# Mutating a nanobody against a DUF3775 protein

The target is a DUF3775 domain-containing protein from Hyphomicrobiales.

Target sequence: MTIRDESPVELNISVSTVHEIILHARAYDVKVAPGVGAEGSNPIDDDEMRILESRRDDYTGPELRAVINGLNDSEAVDLIALAWIGRGDFDRASFEEARALAVDRHGDKNADYLMGMPLLGDYLEEGLAELGHPVSEEGE

Starting nanobody, numbered sequentially along the chain: QVQLVESGGGLVQPRGSLRLSCAASGFTDDIIFMSWYRQAPGKEREMVSTIVVDVSLTNYSDSVKGRFTISRDNAKNTVYLHMNSLKPEDTAVYYCNADTLYGNPWGQGTQVTVSS

The predicted pose of the binder on its target:
């Protein structure tokens, strides 16, 4: 059993807000396995799967963008730093450097940048865990 | 607008060494940090090491700490991965990645094979 004993790092974005973004990011980044077999069912038509895939992206993208664009600057900076930590580019010891870099380099296109990350939701969840906010904590 | 070309992969014996290079071209002033990732057959791509361009801050995955060193030649816009004490488990395609806050370009990869 591995126990995390480190105190949670104080964030300028609430953990509940990050969890909301994780949910939207995972909905946006859904990967549909084309035509893979349902147990004991008839083969699925590949053309129907293609049509279904094209429609789903139209609704989740605007919702994720709206949530990200609603953040103030300090919240957006910490969200970017969390994603970097979750991706492995930085760690807990270098969080303040990641935050400072995000302050210097963030701009008006934060949503475009973050939405271009495959697995953004997984990165944010791992970033929270690295900083002492695992999913099973308060949740609020 | 940023292009990355990796080189330096090859076949090496266990406990051997290799140096990988990643040359960046195009709008290289937009690069914030550069990373090495690797992907072994049947596994997901994983981070190996990262270097922040302006301040030379580095990070390493636990699996390579103490064996691999990342460095950058600012004049050549080239990042290196110095790999020492190589193990068969290090066998993978190694990919260079750059982060520009406008996109995350990847190189085409270079094969590293550590014979067992």
């Amino acid at each position: 059993m591995t126990i995390r004993d480190e105190s949670p790092v104080e964030l300028n974005i609430s953990v509940s807000t990050v969890h909301e973004i994780i949910l939207h990011a995972r909905a946006y980044d859904v990967k549909v396995a084309p035509g893979v077999g349902a147990e004991g069912s008839n083969p699925i038509d590949d053309d129907e799967m293609r049509i279904l895939e094209s429609r789903r992206d139209d609704y989740t993208g605007p919702e994720l963008r709206a949530v990200i664009n609603g953040l103030n600057d300090s919240e957006a900076v910490d969200l970017i730093a969390l994603a970097w930590i979750g991706r492995g580019d930085f760690d807990r010891a270098s969080f303040e450097e990641a935050r400072a870099l995000a302050v210097d380099r963030h701009g008006d296109k934060n949503a475009d940048y973050l939405m271009g990350m495959p697995l953004l939701g997984d990165y944010l969840e791992e970033g929270l865990a690295e900083l002492g906010h695992p999913v099973s904590e308060e949740g609020e | 607008q940023v292009q990355l070309v990796e080189s330096g992969g090859g076949l090496v014996q266990p406990r051997g060494s290799l140096r990988l290079s990643c040359a960046a071209s195009g709008f290289t002033d937009d690069i914030i940090f550069m990373s090495w990732y690797r992907q072994a057959p049947g596994k997901e791509r994983e981070m190996v090491s990262t270097i922040v361009v302006d301040v030379s801050l580095t990070n390493y995955s636990d699996s390579v700490k103490g064996r691999f060193t990342i460095s950058r030649d600012n004049a050549k816009n080239t990042v290196y991965l110095h790999m020492n004490s190589l193990k068969p488990e290090d066998t993978a395609v190694y990919y260079c990645n750059a982060d520009t806050l406008y996109g995350n370009p990847w190189g085409q990869g270079t094969q590293v094979t550590v014979s067992s």

Every structure and outcome here is computed, so a prediction, not a lab assay, decides how each variant fares.

## 1. V52Y

After V52Y, the predicted interface with the target is plausibly less stable. The mutation replaces a small, branched valine in CDR2 with a large aromatic side chain. Neither the starting nanobody nor the variant settles into a reliable position on the target, so no contacts can explain the drop. The starting sequence remains the working design.

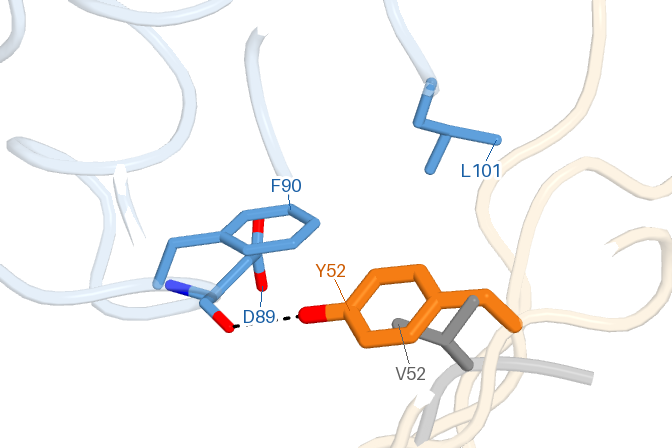
V52Y near target D89, F90 and L101, with the old side chain in gray, the new one in orange and target residues in blue. Each close-up shows one of several predicted models, with close polar atoms joined by dashes; the text counts only contacts that most of the models share.

## 2. T50K + D99W

For T50K + D99W, the computed verdict is a loss. The pair adds a long, positive side chain in CDR2 and trades an acid in CDR3 for a bulky tryptophan. The model still cannot place the nanobody with confidence, and the effects of the two mutations cannot be separated. Neither is kept.

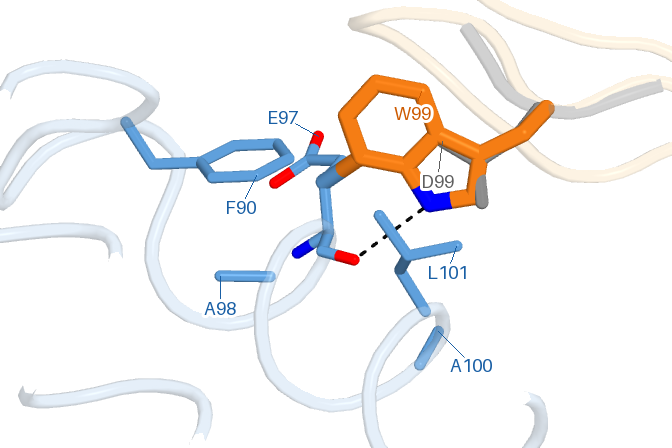
D99W near target F90, E97, A98, A100 and L101, with the old binder laid onto the new pose.

## 3. S35P

According to the prediction, S35P makes the nanobody no better or worse at holding the target. Proline at this CDR1 position removes a hydroxyl and constrains the backbone. The pose is uncertain both before and after, so the tie says little about what the position prefers. The working design keeps its serine.

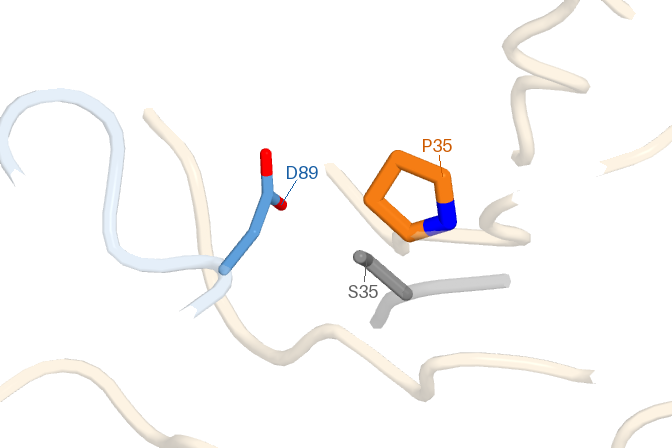
S35P shown with target D89.

## 4. L101F

With L101F, predicted target binding is greatly enhanced, and a well-defined pose appears. The new phenylalanine in CDR3 nestles against target I80, R105, H106, K109, N110 and Y113.

Several of those residues are polar or charged, but arginine and lysine have long hydrocarbon stems, and histidine and tyrosine have flat rings. A phenyl ring probably covers these surfaces better than leucine can, giving the nanobody an anchor. This variant becomes the working design.

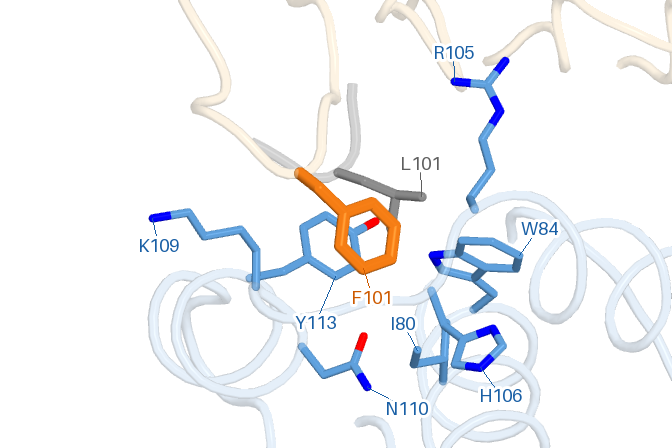
L101F among target I80, W84, R105, H106, K109, N110 and Y113.

## 5. F33W + L57V

Against the working design, F33W + L57V loses heavily on predicted affinity. Before the change, the nanobody's F33 in CDR1 rests on target W84, D89 and F90, while its L57 in CDR2 also leans on F90. Afterward, there is no dependable pose.

Tryptophan may be too large for the first site, or valine too short for the second, but this variant cannot tell us which. Both mutations are dropped.

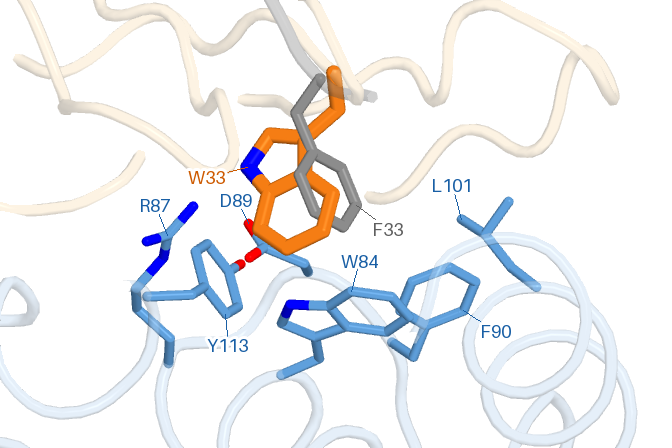
F33W with target W84, R87, D89, F90, L101 and Y113.

## 6. F33E

The F33E variant is judged far worse in modelled binding. The nanobody gives up the ring that lies against target W84, D89 and F90, and its placement becomes uncertain again. Glutamate is a poor substitute for an aromatic surface, and it would bring a negative charge close to the target's D89. Either could account for the loss, and F33 stays.

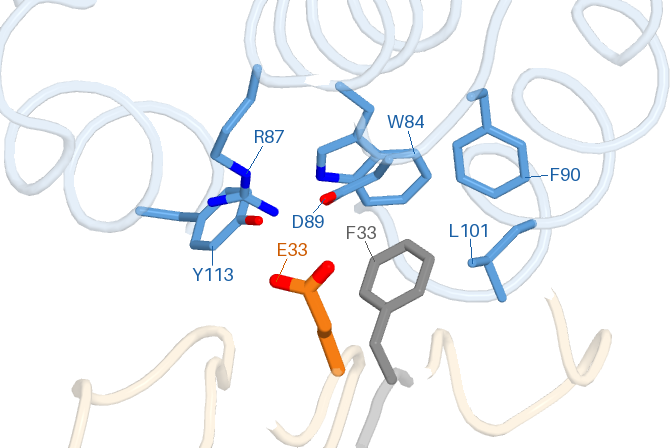
F33E with target W84, R87, D89, F90, L101 and Y113.

## 7. L57N

The modelled interface after L57N is plausibly much less stable. Leucine at this CDR2 position sits against target F90, whereas asparagine only grazes D89 and F90. The likely problem is that a compact, polar amide offers too little hydrocarbon surface to cover the F90 ring and forms no firm polar contact in exchange. The working design is unchanged.

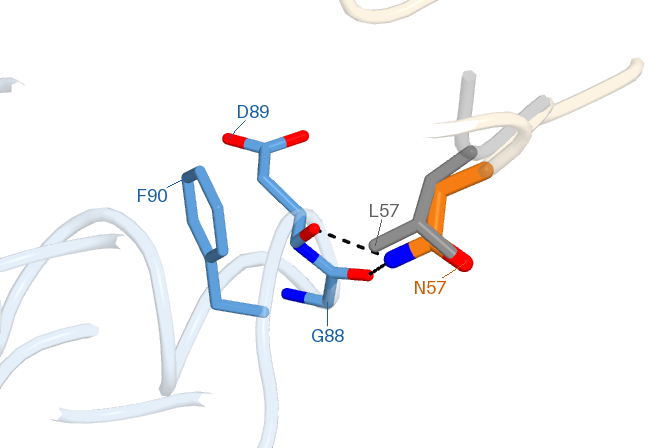
L57N near target G88, D89 and F90, with the old binder laid onto the new pose.

## 8. I32P

I32P comes out as a predicted loss. The isoleucine in CDR1 presses against target W84 and L101, but proline merely brushes target L101 and R105. The nanobody's D30 and I31 also lose their backbone hydrogen bonds to target R105, and its F101 gains contact with W84 while losing K109.

Proline probably both underfills the site and bends the loop away from its hydrogen-bonding shape. The mutation is not kept.

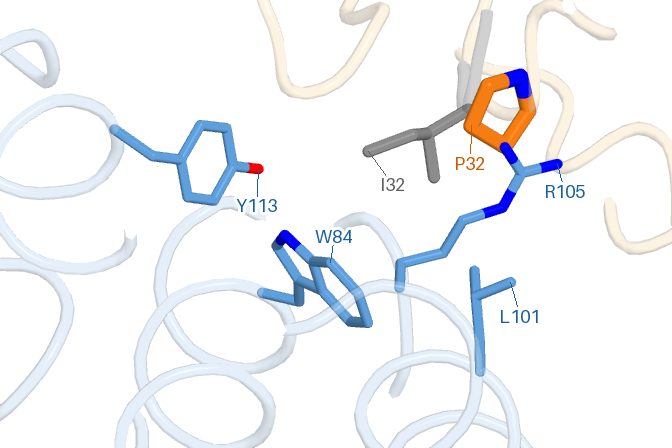
I32P with target W84, L101, R105 and Y113.

## 9. D99N

The prediction has D99N making the nanobody worse at holding the target. Aspartate in CDR3 forms a salt bridge with target R87, and it both touches and hydrogen-bonds to Y113. Asparagine keeps a hydrogen bond to Y113 and adds one to W84, but cannot make the salt bridge.

Elsewhere, the nanobody's S35 and Y37 gain hydrogen bonds to target D89 and R87, and its M47 meets G88. However, its I31 loses the backbone bond to R105, and F101 slips off K109 and Y113. The new contacts apparently do not repay the lost charge pair and the disturbed anchor, so D99 stays.

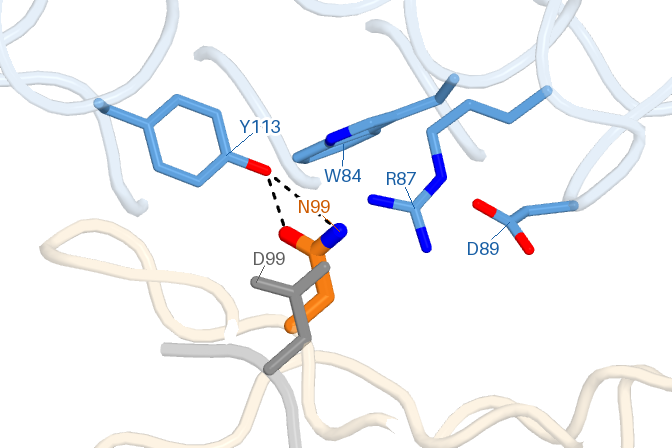
D99N with target W84, R87, D89 and Y113.

## 10. V55L + L57R

In the V55L + L57R mutant, predicted binding is enhanced. Both positions lie in CDR2. V55 has no consistent contact with the target, while the longer leucine reaches F90. R57 keeps the old leucine's contact with F90 and adds salt bridges to target D91 and E97, plus hydrogen bonds to S94 and the backbone of D89. The nanobody's N59 also comes to rest against D89.

Arginine seems well suited here, with a stem that can lie along the aromatic ring and a positive tip for the acids around it. Still, the gain belongs to the pair, since the mutations arrive together. Both enter the working design.

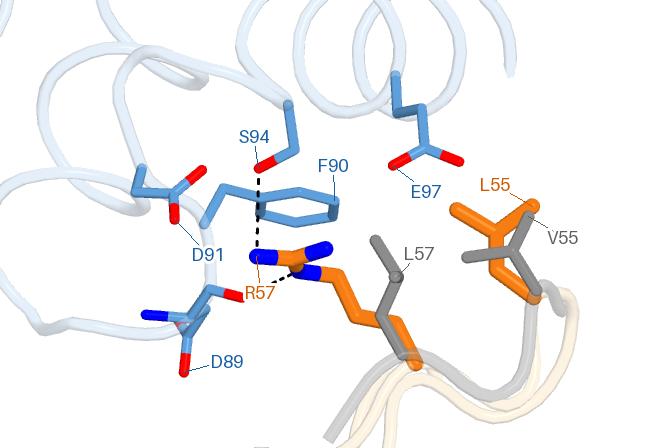
V55L + L57R with target D89, F90, D91, S94 and E97.

## 11. L55D

L55D falls far behind the working design on predicted affinity. The leucine that touches target F90 is gone, and the model no longer finds a convincing pose. Lost packing is probably only part of the story, because the earlier valine supported a pose without any steady contact. Aspartate also brings a negative charge toward an acidic part of the target, which may repel it. L55 is retained.

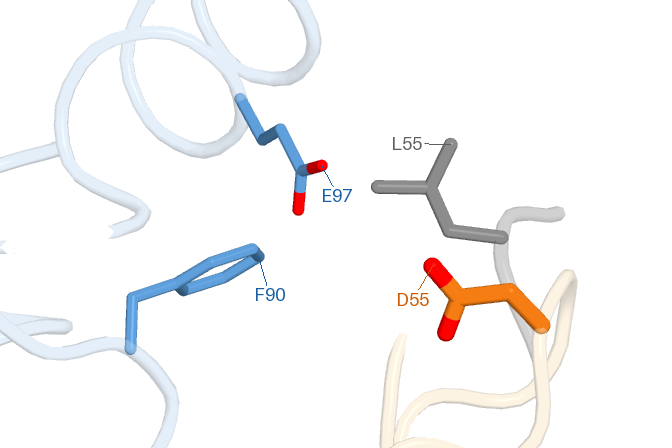
L55D with target F90 and E97.

## 12. F101I + Y102W

Modelled binding for F101I + Y102W is judged far worse. In the working design's CDR3, F101 sits among target I80, R105, H106, K109, N110 and Y113, and Y102 lies against K109. With both changed, the nanobody has no reliable placement.

Removing the ring that first established the pose is a natural suspect, but the larger tryptophan next door could also contribute. Neither mutation is carried forward.

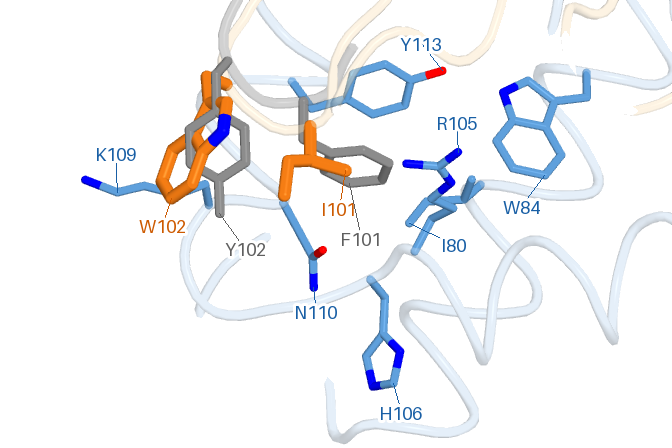
F101I + Y102W with target I80, W84, R105, H106, K109, N110 and Y113.

## 13. I32M

I32M leaves the predicted interface plausibly less stable. In the current working design, I32 contacts target W84, L101 and R105. Methionine keeps W84 and R105 but trades L101 for Y113, while the nanobody's F33 picks up the contact with target L101. Its I31 loses the backbone hydrogen bond to R105, and N59 leaves D89.

Being hydrophobic is apparently not enough here. The stiffer, branched isoleucine may hold CDR1 in shape better than flexible methionine, and it stays.

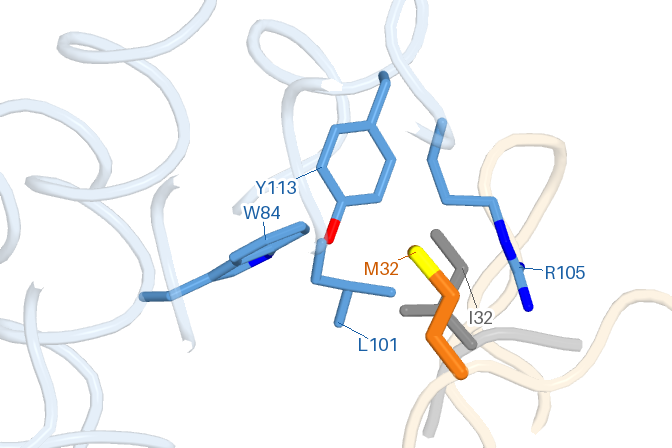
I32M with target W84, L101, R105 and Y113.

## 14. F33Y + L55E

The computed verdict on F33Y + L55E is a large loss. The nanobody's F33 normally meets target W84, D89 and F90, and its L55 touches F90, but the variant has no well-defined pose.

Glutamate at position 55 may suffer the same repulsion proposed for aspartate, and the tyrosine hydroxyl may not fit at position 33. The pair does not show whether tyrosine alone would be tolerated. Both are discarded.

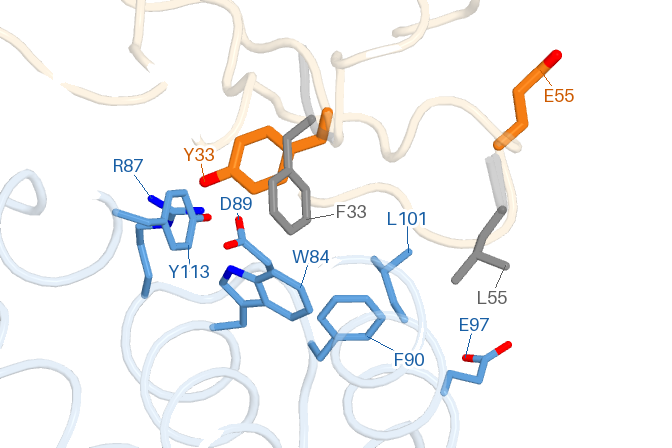
F33Y + L55E near target W84, R87, D89, F90, E97, L101 and Y113, with the variant laid onto the earlier design's pose.

## 15. D99E

According to the model, D99E makes the nanobody better at holding the target. Glutamate makes the same contacts as aspartate: a salt bridge to target R87, and both packing and a hydrogen bond with Y113. Elsewhere, the nanobody's N59 loses contact with D89.

These contacts do not explain the gain. One possibility is that the extra methylene lets the acid reach its partners with less strain. E99 joins the working design.

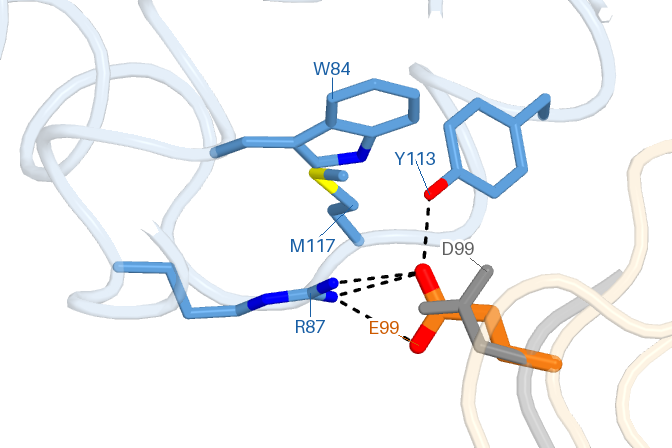
D99E with target W84, R87, Y113 and M117.

## 16. I32Q

With I32Q, predicted target binding is sharply diminished. Isoleucine touches target W84, L101 and R105, whereas glutamine keeps only R105. A polar amide is probably a poor partner for the tryptophan and leucine surfaces it leaves behind. As with proline and methionine, the replacement fails to reproduce isoleucine's fit, and the working design keeps I32.

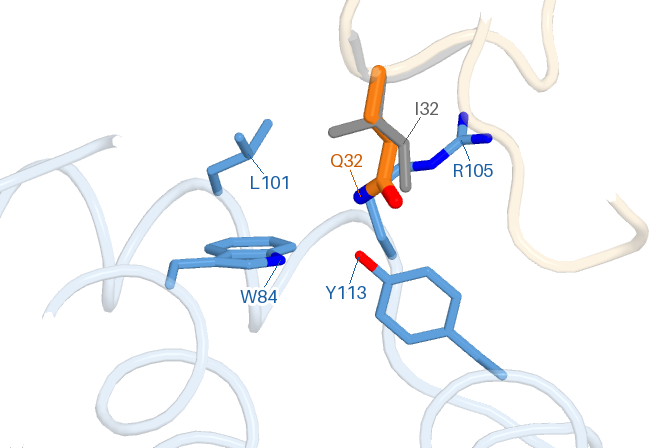
I32Q with target W84, L101, R105 and Y113.

## 17. V52Y

Tried on the current working design, V52Y loses by a wide margin on predicted affinity. This time there is a pose to interpret. Valine in CDR2 sits against target F90, while tyrosine instead touches and hydrogen-bonds to D89. The nanobody's I32 gains contact with Y113, but its D30 loses a backbone hydrogen bond to R105.

The larger ring probably cannot fit where valine does and nudges CDR1 as it finds room. V52 stays.

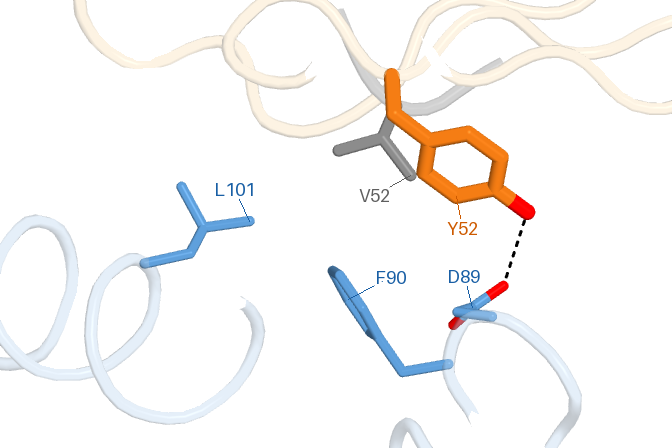
V52Y with target D89, F90 and L101.

## 18. F101I

On its own, F101I is judged far worse in predicted binding. Isoleucine in CDR3 keeps contact with target H106 and Y113 but gives up I80, R105, K109 and N110. The nanobody's D30 also loses its backbone hydrogen bond to R105.

This mutation is therefore damaging even without Y102W. Together with the starting leucine, it suggests that an aliphatic side chain cannot replace the broad, flat ring. F101 is kept.

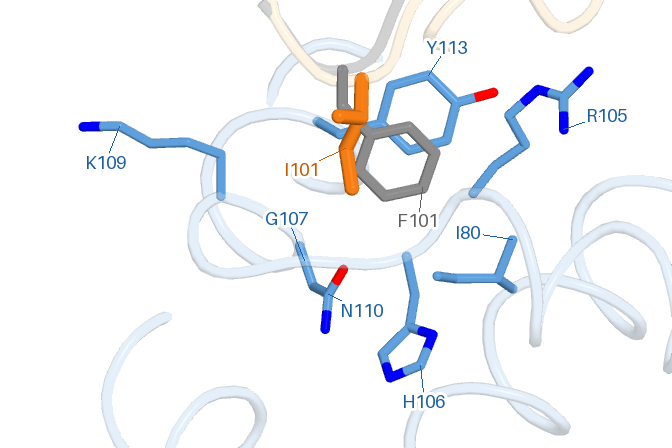
F101I with target I80, R105, H106, G107, K109, N110 and Y113.

## The final design and what the target wants

The best design is variant 15, which carries V55L + L57R + D99E + L101F. It has a confidently modelled interface and is predicted to bind far better than the starting nanobody.

Final sequence: QVQLVESGGGLVQPRGSLRLSCAASGFTDDIIFMSWYRQAPGKEREMVSTIVVDLSRTNYSDSVKGRFTISRDNAKNTVYLHMNSLKPEDTAVYYCNAETFYGNPWGQGTQVTVSS

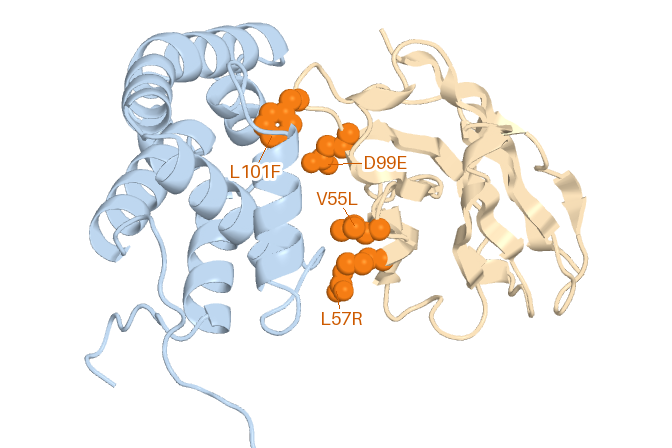
The whole final complex, with the target in pale blue, the nanobody in pale orange and the side chains that differ from the start as orange spheres.

In CDR3, the predictions favor phenylalanine at position 101, where it spans the target surface from I80 and R105 to Y113, with Y102 alongside on K109. Position 99 prefers an acid to pair with target R87 and hydrogen-bond to Y113, and glutamate does better than aspartate.

In CDR1, they favor isoleucine at position 32 against target W84, L101 and R105, and phenylalanine at position 33 against W84, D89 and F90. Target R105 also takes backbone hydrogen bonds from the nanobody's D29, D30 and I31, plus a salt bridge from D54 in CDR2.

The rest of the CDR2 contact centers on target F90. Here the predictions favor a small valine at position 52 and the pairing of leucine at 55 with arginine at 57. In the final model, that arginine also reaches target S94 and E97.

The changes to avoid are acids at nanobody positions 33 and 55, a bulky tyrosine at 52, asparagine at 57 or 99, an aliphatic side chain at 101, and proline, methionine or glutamine at 32. In these predictions, an extra hydrogen bond does not make up for disturbing the hydrophobic fit or the CDR1 backbone's hold on target R105.